# Side-chain replacements in a nanobody against a DjlA N-terminal domain protein

A site that mixes exposed hydrophobic side chains with carboxylates poses a chemical problem: a binder must cover the nonpolar surface without stripping water from charges it cannot pair. The co-chaperone DjlA N-terminal domain-containing protein of a Pseudomonadota bacterium presents such a site, formed by helices and an acidic loop.

Target sequence: MTTFKKTLSTEEKEIYLKALIYILSKEERKCADNDEYLRQQAEQAGFDPAAVKKIKPAKKADDLIKELKQVSSMRLKRYIIREMIMLAMANHELSDEEMAAIYTIGMNIGIKEDKINDFFLWAAEGLEWQLAGVKLVEEDL

Starting nanobody: QVQLVESGGGLVQPGRSLRLSCAASGYIFRFSRMAWYRQAPGKQRELVASISPRGSIDYADSVKGRFTISRDNGKNTVYLQMNSLKPEDTAVYYCNVIRYDYWGQGTQVTVSS

Predicted structure:
């Protein structure tokens, strides 16, 4: 089932993208790939990619938390936190600051710490799986 | 994949201390709940202590106040400080990721006069 993002309201899609923008703002590496990544995520969610630049970035975790608390769906809250984790870990360079921010946001919107632990471990195992695939291609050359 | 190597066991007299180390490899250490287990001869392996990625700790009742679990994410290492050792603590000690079925060789701790 890959259509969950498409079932969201426009407002829910917007807060989803806002959470991703917030994580990208915490990373010290800024590159053109961030704009393309966000455009692709908007397309996958059925959000107008041209409107992504109109999304006002959250400057502080408290601002994002306030908006996320308005989301009534725990499924969507969990989904958003999982996606923030995947983004923060995509290059294997998750900072302590990013990790702490994700715990703070997730717990403040009602997600138990152990669930967030589960998401982090799941994401880390996925990255290890991908690295193992690269190794299978490259070994013994 | 996580590779785990326990060390620091030995023969000590009752009332003495030992510090066990578990060197872990792999990216997942930082995100894993780590635990020490022990297995005495003829008994089932039991959980001694665990520590979450963020440092939340649980101890078995039999070791509370005597054992301290800690982790150093920079060195990918988890420790068990064992103070006031008793003969009942004699066992092979293992470290592991909670919910994983992979086990290392362990390290023998023997508490005897």
């Amino acid at each position: 089932m890959t259509t969950f993002k498409k079932t969201l309201s426009t407002e829910e899609k917007e807060i989803y993208l806002k959470a991703l923008i917030y994580i990208l703002s915490k990373e010290e590496r800024k590159c053109a790939d961030n704009d393309e990544y966000l455009r692709q995520q908007a397309e996958q969610a059925g959000f107008d990619p041209a409107a992504v630049k109109k999304i006002k970035p959250a400057k502080k975790a408290d601002d994002l938390i306030k908006e996320l608390k308005q989301v009534s769906s725990m499924r969507l809250k969990r989904y958003i936190i999982r996606e923030m984790i995947m983004l923060a870990m995509a290059n294997h360079e998750l900072s302590d600051e990013e990790m702490a921010a994700i715990y703070t946001i997730g717990m403040n919107i009602g997600i138990k710490e152990d669930k967030i632990n589960d998401f982090f471990l799941w994401a880390a195992e996925g990255l290890e799986w991908q690295l193992a695939g690269v190794k299978l291609v490259e070994e013994d050359l | 994949q996580v590779q785990l190597v326990e060390s620091g066991g030995g023969l000590v007299q009752p009332g003495r201390s030992l510090r066990l180390s578990c060197a872990a490899s792999g990216y997942i250490f930082r995100f894993s709940r780590m635990a020490w287990y022990r297995q005495a001869p003829g008994k089932q392996r039991e959980l001694v202590a665990s520590i979450s990625p963020r440092g939340s700790i649980d101890y078995a009742d039999s070791v509370k106040g005597r054992f301290t679990i800690s982790r150093d994410n920079g060195k990918n290492t988890v420790y068990l400080q064992m103070n006031s050792l008793k003969p009942e603590d004699t066992a092979v000690y293992y470290c592991n990721v909670i919910r994983y079925d992979y086990w290392g060789q362990g390290t023998q701790v023997t508490v005897s006069s």

All structures and binding outcomes here are computed predictions, and none comes from an assay. Numbering is sequential along each chain and follows no antibody scheme.

Initially, CDR1 residues Tyr27, Ile28 and Phe31 cover the nonpolar patch, while neighbouring Arg30 pairs with target Asp96. Each candidate carries replacements in the nanobody and is compared with the parent sequence, the best design so far.

## Gly26 to Arg

With Gly26 changed to Arg, predicted affinity falls sharply. This CDR1 glycine only grazes target Glu128, and the candidate cannot be placed reliably on the target, so the contacts leave the loss unexplained.

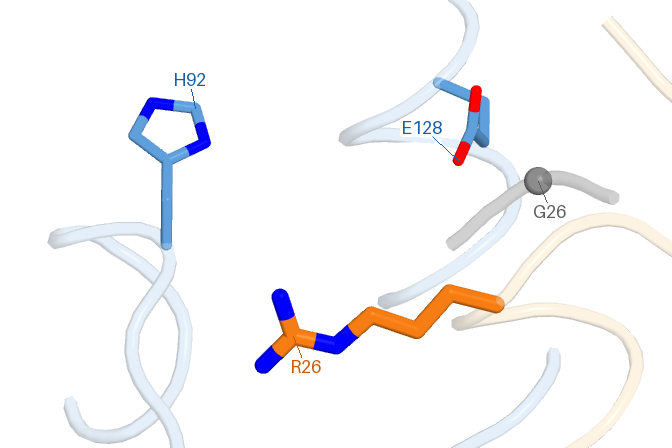
Gly26 (gray) to Arg (orange), beside target His92 and Glu128 (blue). Throughout, dashed lines are the polar contacts of just the one model drawn; the text counts only contacts that most of the models share.

## Phe31 to Tyr, Arg54 to His, Ile98 to Asn and Asp101 to Arg

Combining Phe31 to Tyr, Arg54 to His, Ile98 to Asn and Asp101 to Arg produces a large rise in predicted affinity. Tyr31 keeps the ring's contacts with target Met89, Leu94, Met99, Phe120 and Ala124, and adds a hydrogen bond to the Leu94 backbone. In CDR2, His54 touches target Asp96 and Ala100 as well as arginine's partner, Tyr103.

In CDR3, previously unengaged positions join the interface. Asn98 hydrogen-bonds to the backbone of target Asn117, Arg101 forms a salt bridge with target Asp118, and both rest against Leu121. The nanobody shifts, gaining links from Ser25 to target Glu128 and from Arg30 to target Glu93, while its Tyr100 loses a hydrogen bond to Glu125. This comparison cannot apportion credit, and all four replacements enter the parent sequence.

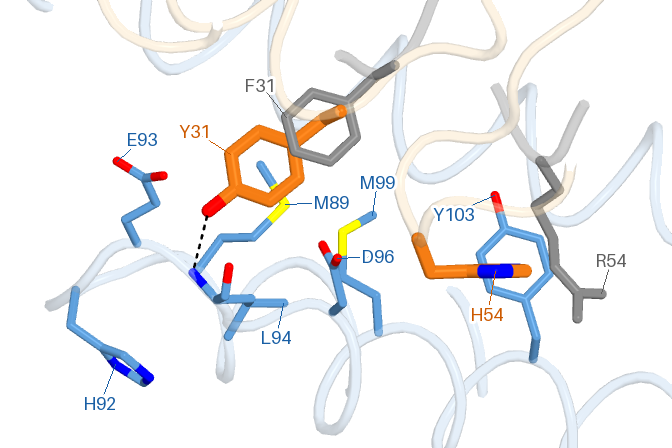
Phe31 to Tyr and Arg54 to His, with target Met89, Leu94, Asp96, Met99 and Tyr103.

## Ile28 to Val

Shortening Ile28 to Val leaves predicted affinity essentially unchanged. Isoleucine reaches target Leu121, Ala124, Glu125 and Glu128, whereas valine retains only Leu121, suggesting that the other contacts contribute little. The parent sequence keeps isoleucine.

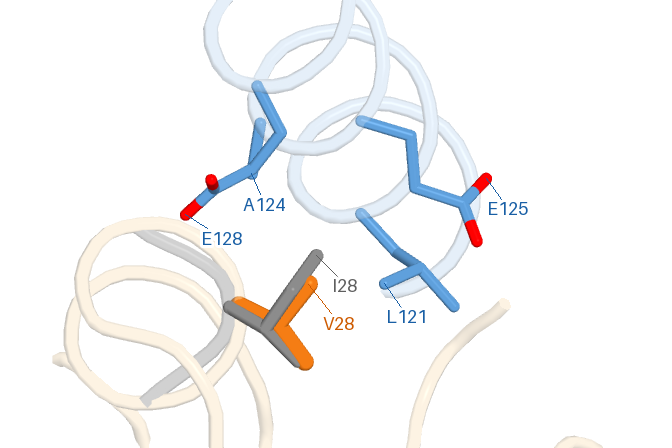
Ile28 to Val, with target Leu121, Ala124, Glu125 and Glu128.

## Tyr31 to Phe

Predicted affinity falls steeply when Tyr31 reverts to Phe. The ring meets the same nonpolar residues, but the hydrogen bond to the backbone of target Leu94 disappears. Elsewhere, nanobody Ser25 loses its bond to Glu128, and new contacts with target His92 and Glu113 do not compensate. Because only a hydroxyl is removed, this candidate isolates that group's value, which probably lies in the backbone bond.

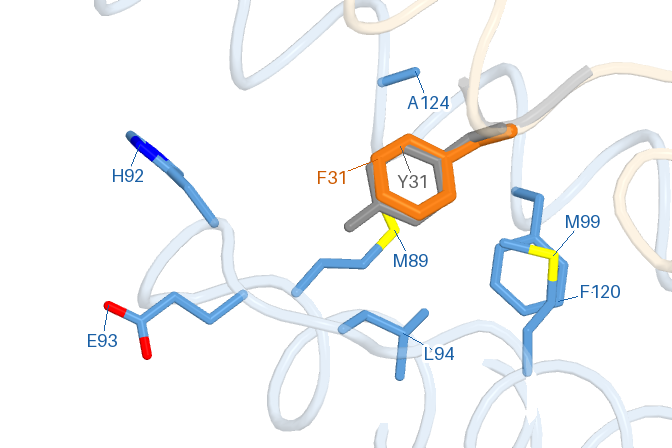
Tyr31 to Phe, among target Met89, Leu94, Met99, Phe120 and Ala124.

## Tyr27 to Leu, Pro53 to Trp, Arg101 to Tyr and Tyr102 to Ser

This candidate joins Tyr27 to Leu, Pro53 to Trp, Arg101 to Tyr and Tyr102 to Ser, and its predicted affinity falls greatly. No dependable binding arrangement emerges. In the parent sequence, Tyr27 lies against target Ala124, Leu127 and Glu128, and Pro53 against target Met99 and Tyr103. Nanobody Arg101 pairs with Asp118, and Tyr102 hydrogen-bonds to target Glu125. Lost polar partners or the bulk of tryptophan could be responsible, but their effects cannot be separated.

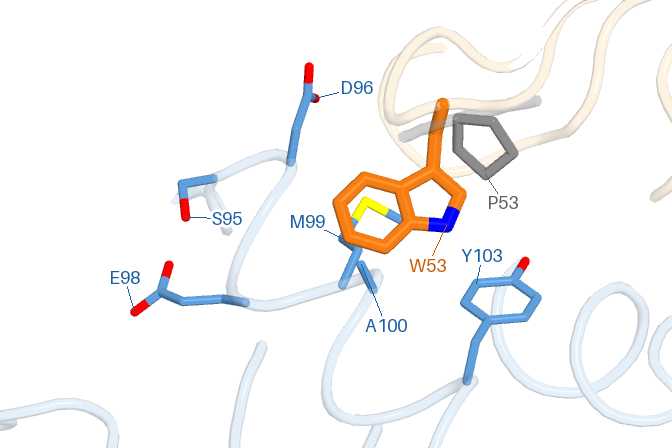
Pro53 to Trp, laid onto the parent's pose near target Asp96, Met99, Ala100 and Tyr103.

## Ile28 to Asn

Changing Ile28 to Asn brings a large fall in predicted affinity. Isoleucine covers target Leu121 and Ala124, whereas the asparagine candidate has no well-defined placement. Since the smaller valine is tolerated, polarity is the likelier cause: an amide is costly to bury without hydrogen-bond partners.

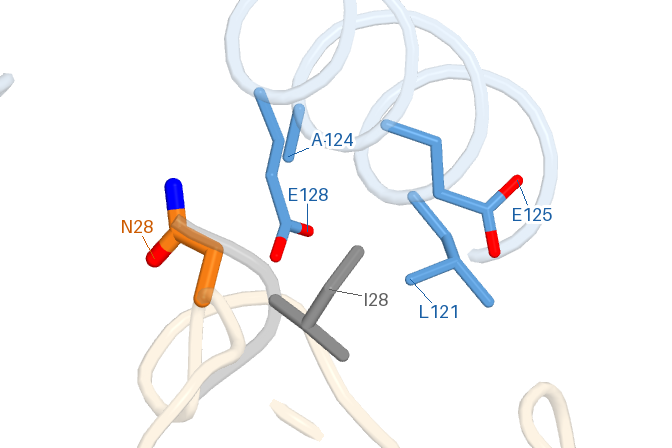
Ile28 to Asn, with target Leu121, Ala124, Glu125 and Glu128.

## Asn98 to Tyr

When Asn98 becomes Tyr, predicted affinity falls sharply. Asparagine bonds to the backbone of target Asn117 and touches Leu121, but tyrosine merely brushes target Asp114. Nanobody Arg30 and Arg71 also lose their salt bridges to target Asp96, suggesting that the ring disturbs the wider interface.

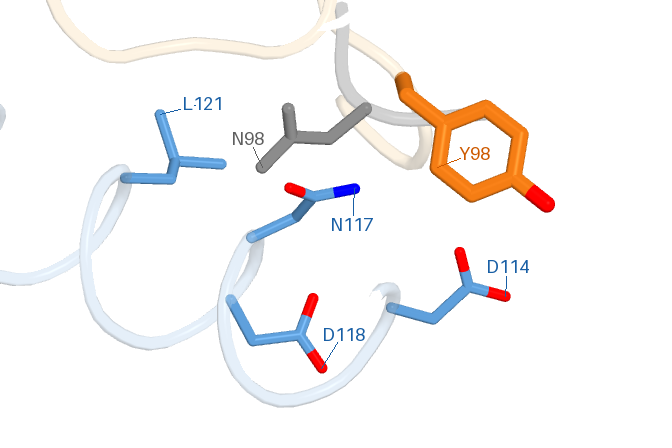
Asn98 to Tyr, with target Asp114, Asn117, Asp118 and Leu121.

## Gly26 to Arg in the current parent sequence

Gly26 to Arg is introduced again, and predicted affinity rises. Where glycine scarcely meets target Glu128, arginine makes a backbone hydrogen bond to it and a salt bridge with Glu93 in the target's acidic loop. Nanobody His54 loses contact with target Asp96. The contrast with the first attempt suggests that Arg26 needs the pose or anchoring supplied by the intervening replacements. It is carried forward.

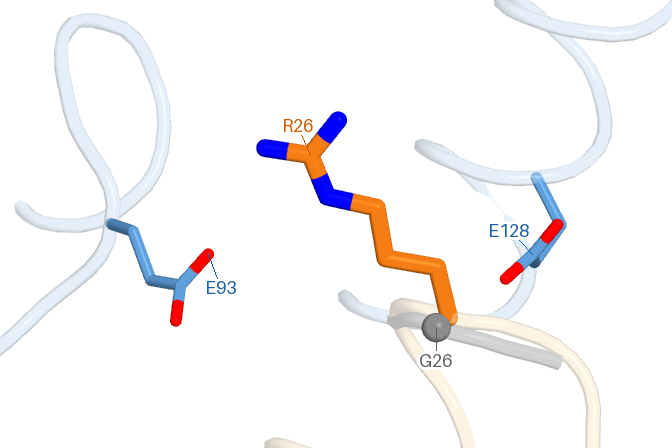
Gly26 to Arg, with target Glu93 and Glu128.

## Asn98 to Val

Predicted affinity falls on changing Asn98 to Val. Valine's side chain cannot replace the hydrogen bond to target Asn117 and finds no lasting contact. Nanobody Arg101 also disengages from target Asp118 and Leu121, although nanobody Arg99 takes over the salt bridge. Asparagine may therefore help to position CDR3.

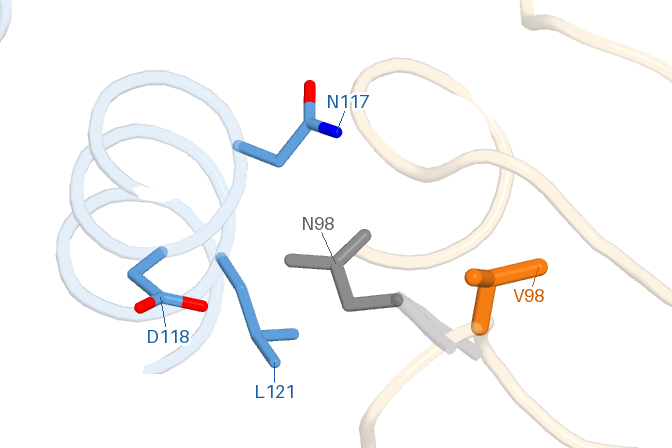
Asn98 to Val, with target Asn117, Asp118 and Leu121.

## Pro53 to Ser

Pro53 to Ser leaves predicted affinity about level. Both residues touch target Met99, so the proline ring appears dispensable for this contact. Proline stays in the parent sequence.

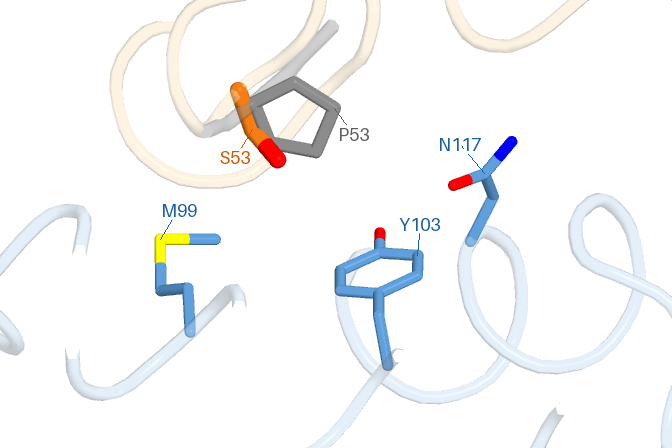
Pro53 to Ser, with target Met99, Tyr103 and Asn117.

## Arg26 to Asn

Arg26 to Asn causes predicted affinity to fall. The salt bridge with target Glu93 and the backbone hydrogen bond to Glu128 give way to a glancing contact with Glu128. In this pose, arginine's length and charge probably provide a reach to the acidic loop that a short, neutral amide lacks.

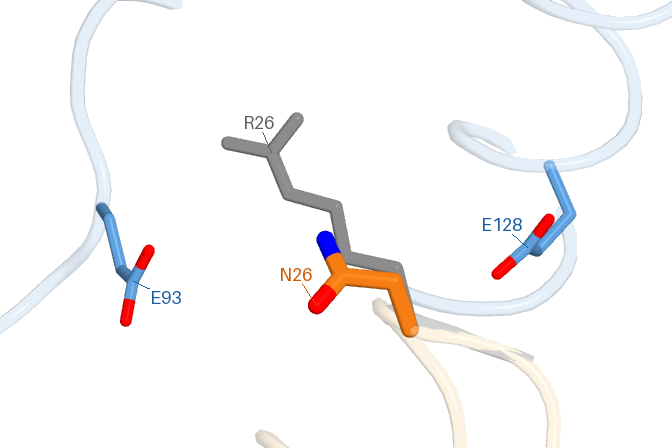
Arg26 to Asn, with target Glu93 and Glu128.

## Tyr31 to Ile

With Tyr31 changed to Ile, predicted affinity falls steeply. Isoleucine still meets target Met89, Met99 and Phe120, but loses Ala124 and Leu94, including the backbone bond. Nanobody Arg26 also separates from target Glu93. Hydrophobicity alone seems insufficient here.

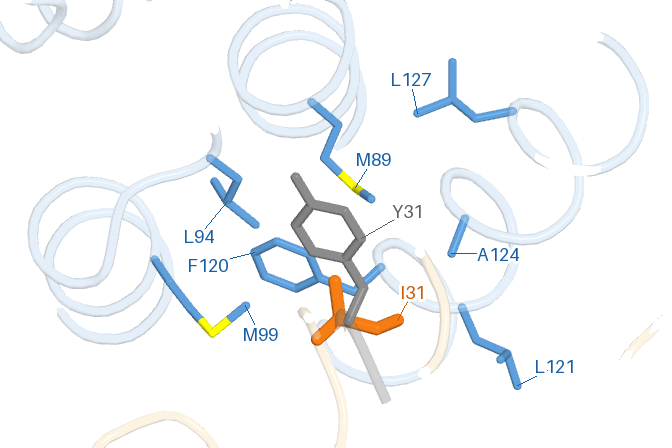
Tyr31 to Ile, among target Met89, Leu94, Met99, Phe120 and Ala124.

## Tyr31 to Asp

For Tyr31 to Asp, the fall in predicted affinity is large. Tyrosine occupies the hydrophobic pocket around target Met89 and Phe120, whereas the aspartate candidate adopts no trustworthy orientation. A short carboxylate would presumably leave that pocket unfilled and be costly to dehydrate.

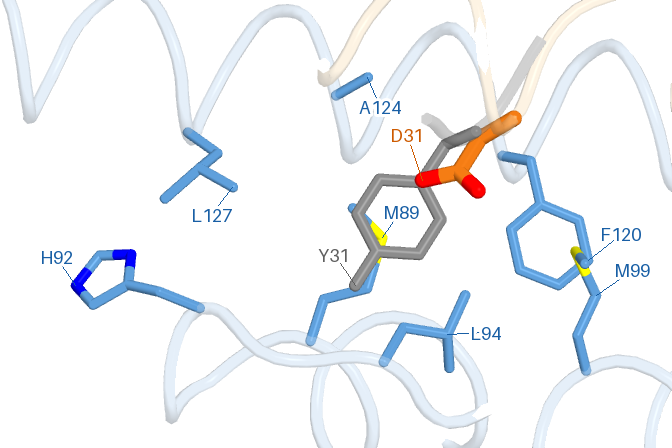
Tyr31 to Asp, among target Met89, Leu94, Met99 and Phe120.

## His54 to Leu

On changing His54 to Leu, predicted affinity rises. Leucine preserves histidine's contacts with target Ala100 and Tyr103 and extends them to Asp96 and Met99. A branched aliphatic side chain plausibly fits this largely nonpolar helix face better than a polar imidazole. The candidate becomes the parent sequence.

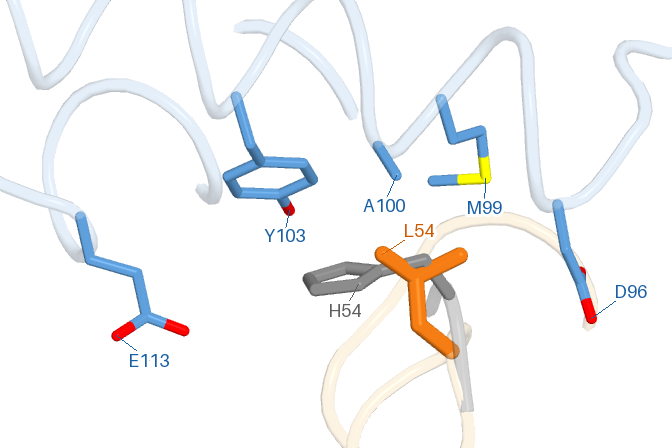
His54 to Leu, with target Asp96, Met99, Ala100 and Tyr103.

## Asn98 to Arg

Predicted affinity falls with Asn98 to Arg. Arginine forms salt bridges with target Asp114 and Asp118 and still touches Leu121, but gives up the bond to the Asn117 backbone. Nanobody Arg101 loses its own bridge to Asp118, while Ile28 and Leu54 part from target Leu121 and Tyr103, respectively. The new charge pairs apparently repay less than they displace.

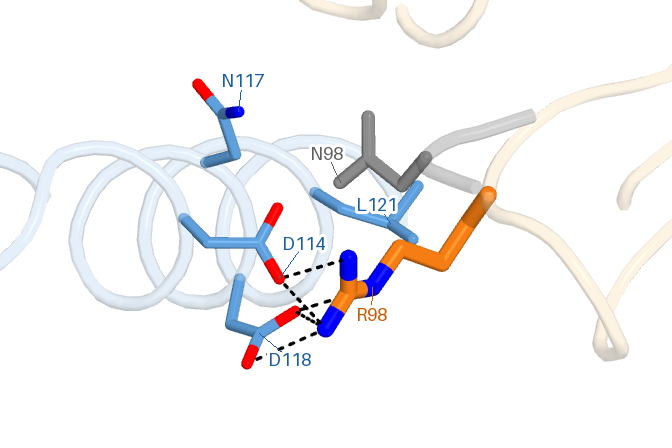
Asn98 to Arg, with target Asp114, Asn117, Asp118 and Leu121.

## Tyr27 to Trp

Enlarging Tyr27 to Trp makes little difference to predicted affinity. Both residues lie against target Ala124, Leu127, Glu128 and Leu131 and make a backbone hydrogen bond to Glu128. Tryptophan also reaches target Glu93, without evident benefit, and tyrosine is retained.

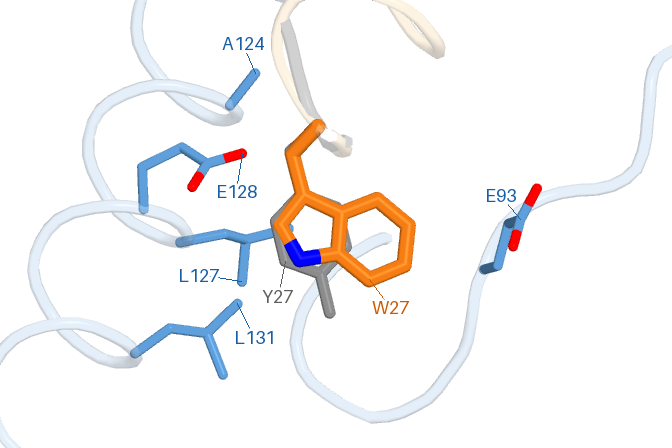
Tyr27 to Trp, with target Glu93, Ala124, Leu127, Glu128 and Leu131.

## The resulting nanobody

The best design differs from the start by Gly26 to Arg, Phe31 to Tyr, Arg54 to Leu, Ile98 to Asn and Asp101 to Arg. Its predicted affinity is far higher, and its interface is modelled with confidence.

Final sequence: QVQLVESGGGLVQPGRSLRLSCAASRYIFRYSRMAWYRQAPGKQRELVASISPLGSIDYADSVKGRFTISRDNGKNTVYLQMNSLKPEDTAVYYCNVNRYRYWGQGTQVTVSS

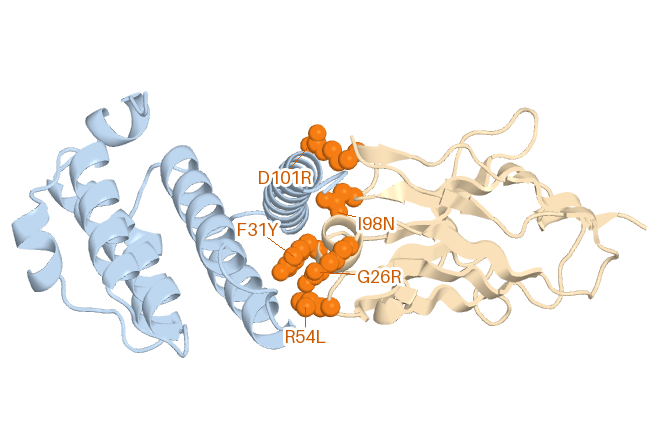
The whole complex, with the target in pale blue, the nanobody in pale orange and the replaced side chains as orange spheres.

## What the target asks of a binder

The predictions favour nonpolar coverage secured by hydrogen bonds to the target's backbone. Nanobody Tyr31 fills the hydrophobic pocket while bonding to target Leu94, and nanobody Asn98 offers a compact amide to target Asn117. Around them, aliphatic side chains suit positions 28 and 54, position 27 accepts Tyr or Trp, and position 53 accepts Pro or Ser.

At the acidic rim, nanobody arginines 26, 30, 99 and 101 pair with target carboxylates, although only Arg26 is tested alone, and its benefit depends on the surrounding sequence. The predictions disfavour removing the ring or hydroxyl at 31, placing a polar amide at 28, and exchanging the amide at 98 for a bulky, nonpolar or charged group, even one that makes new salt bridges.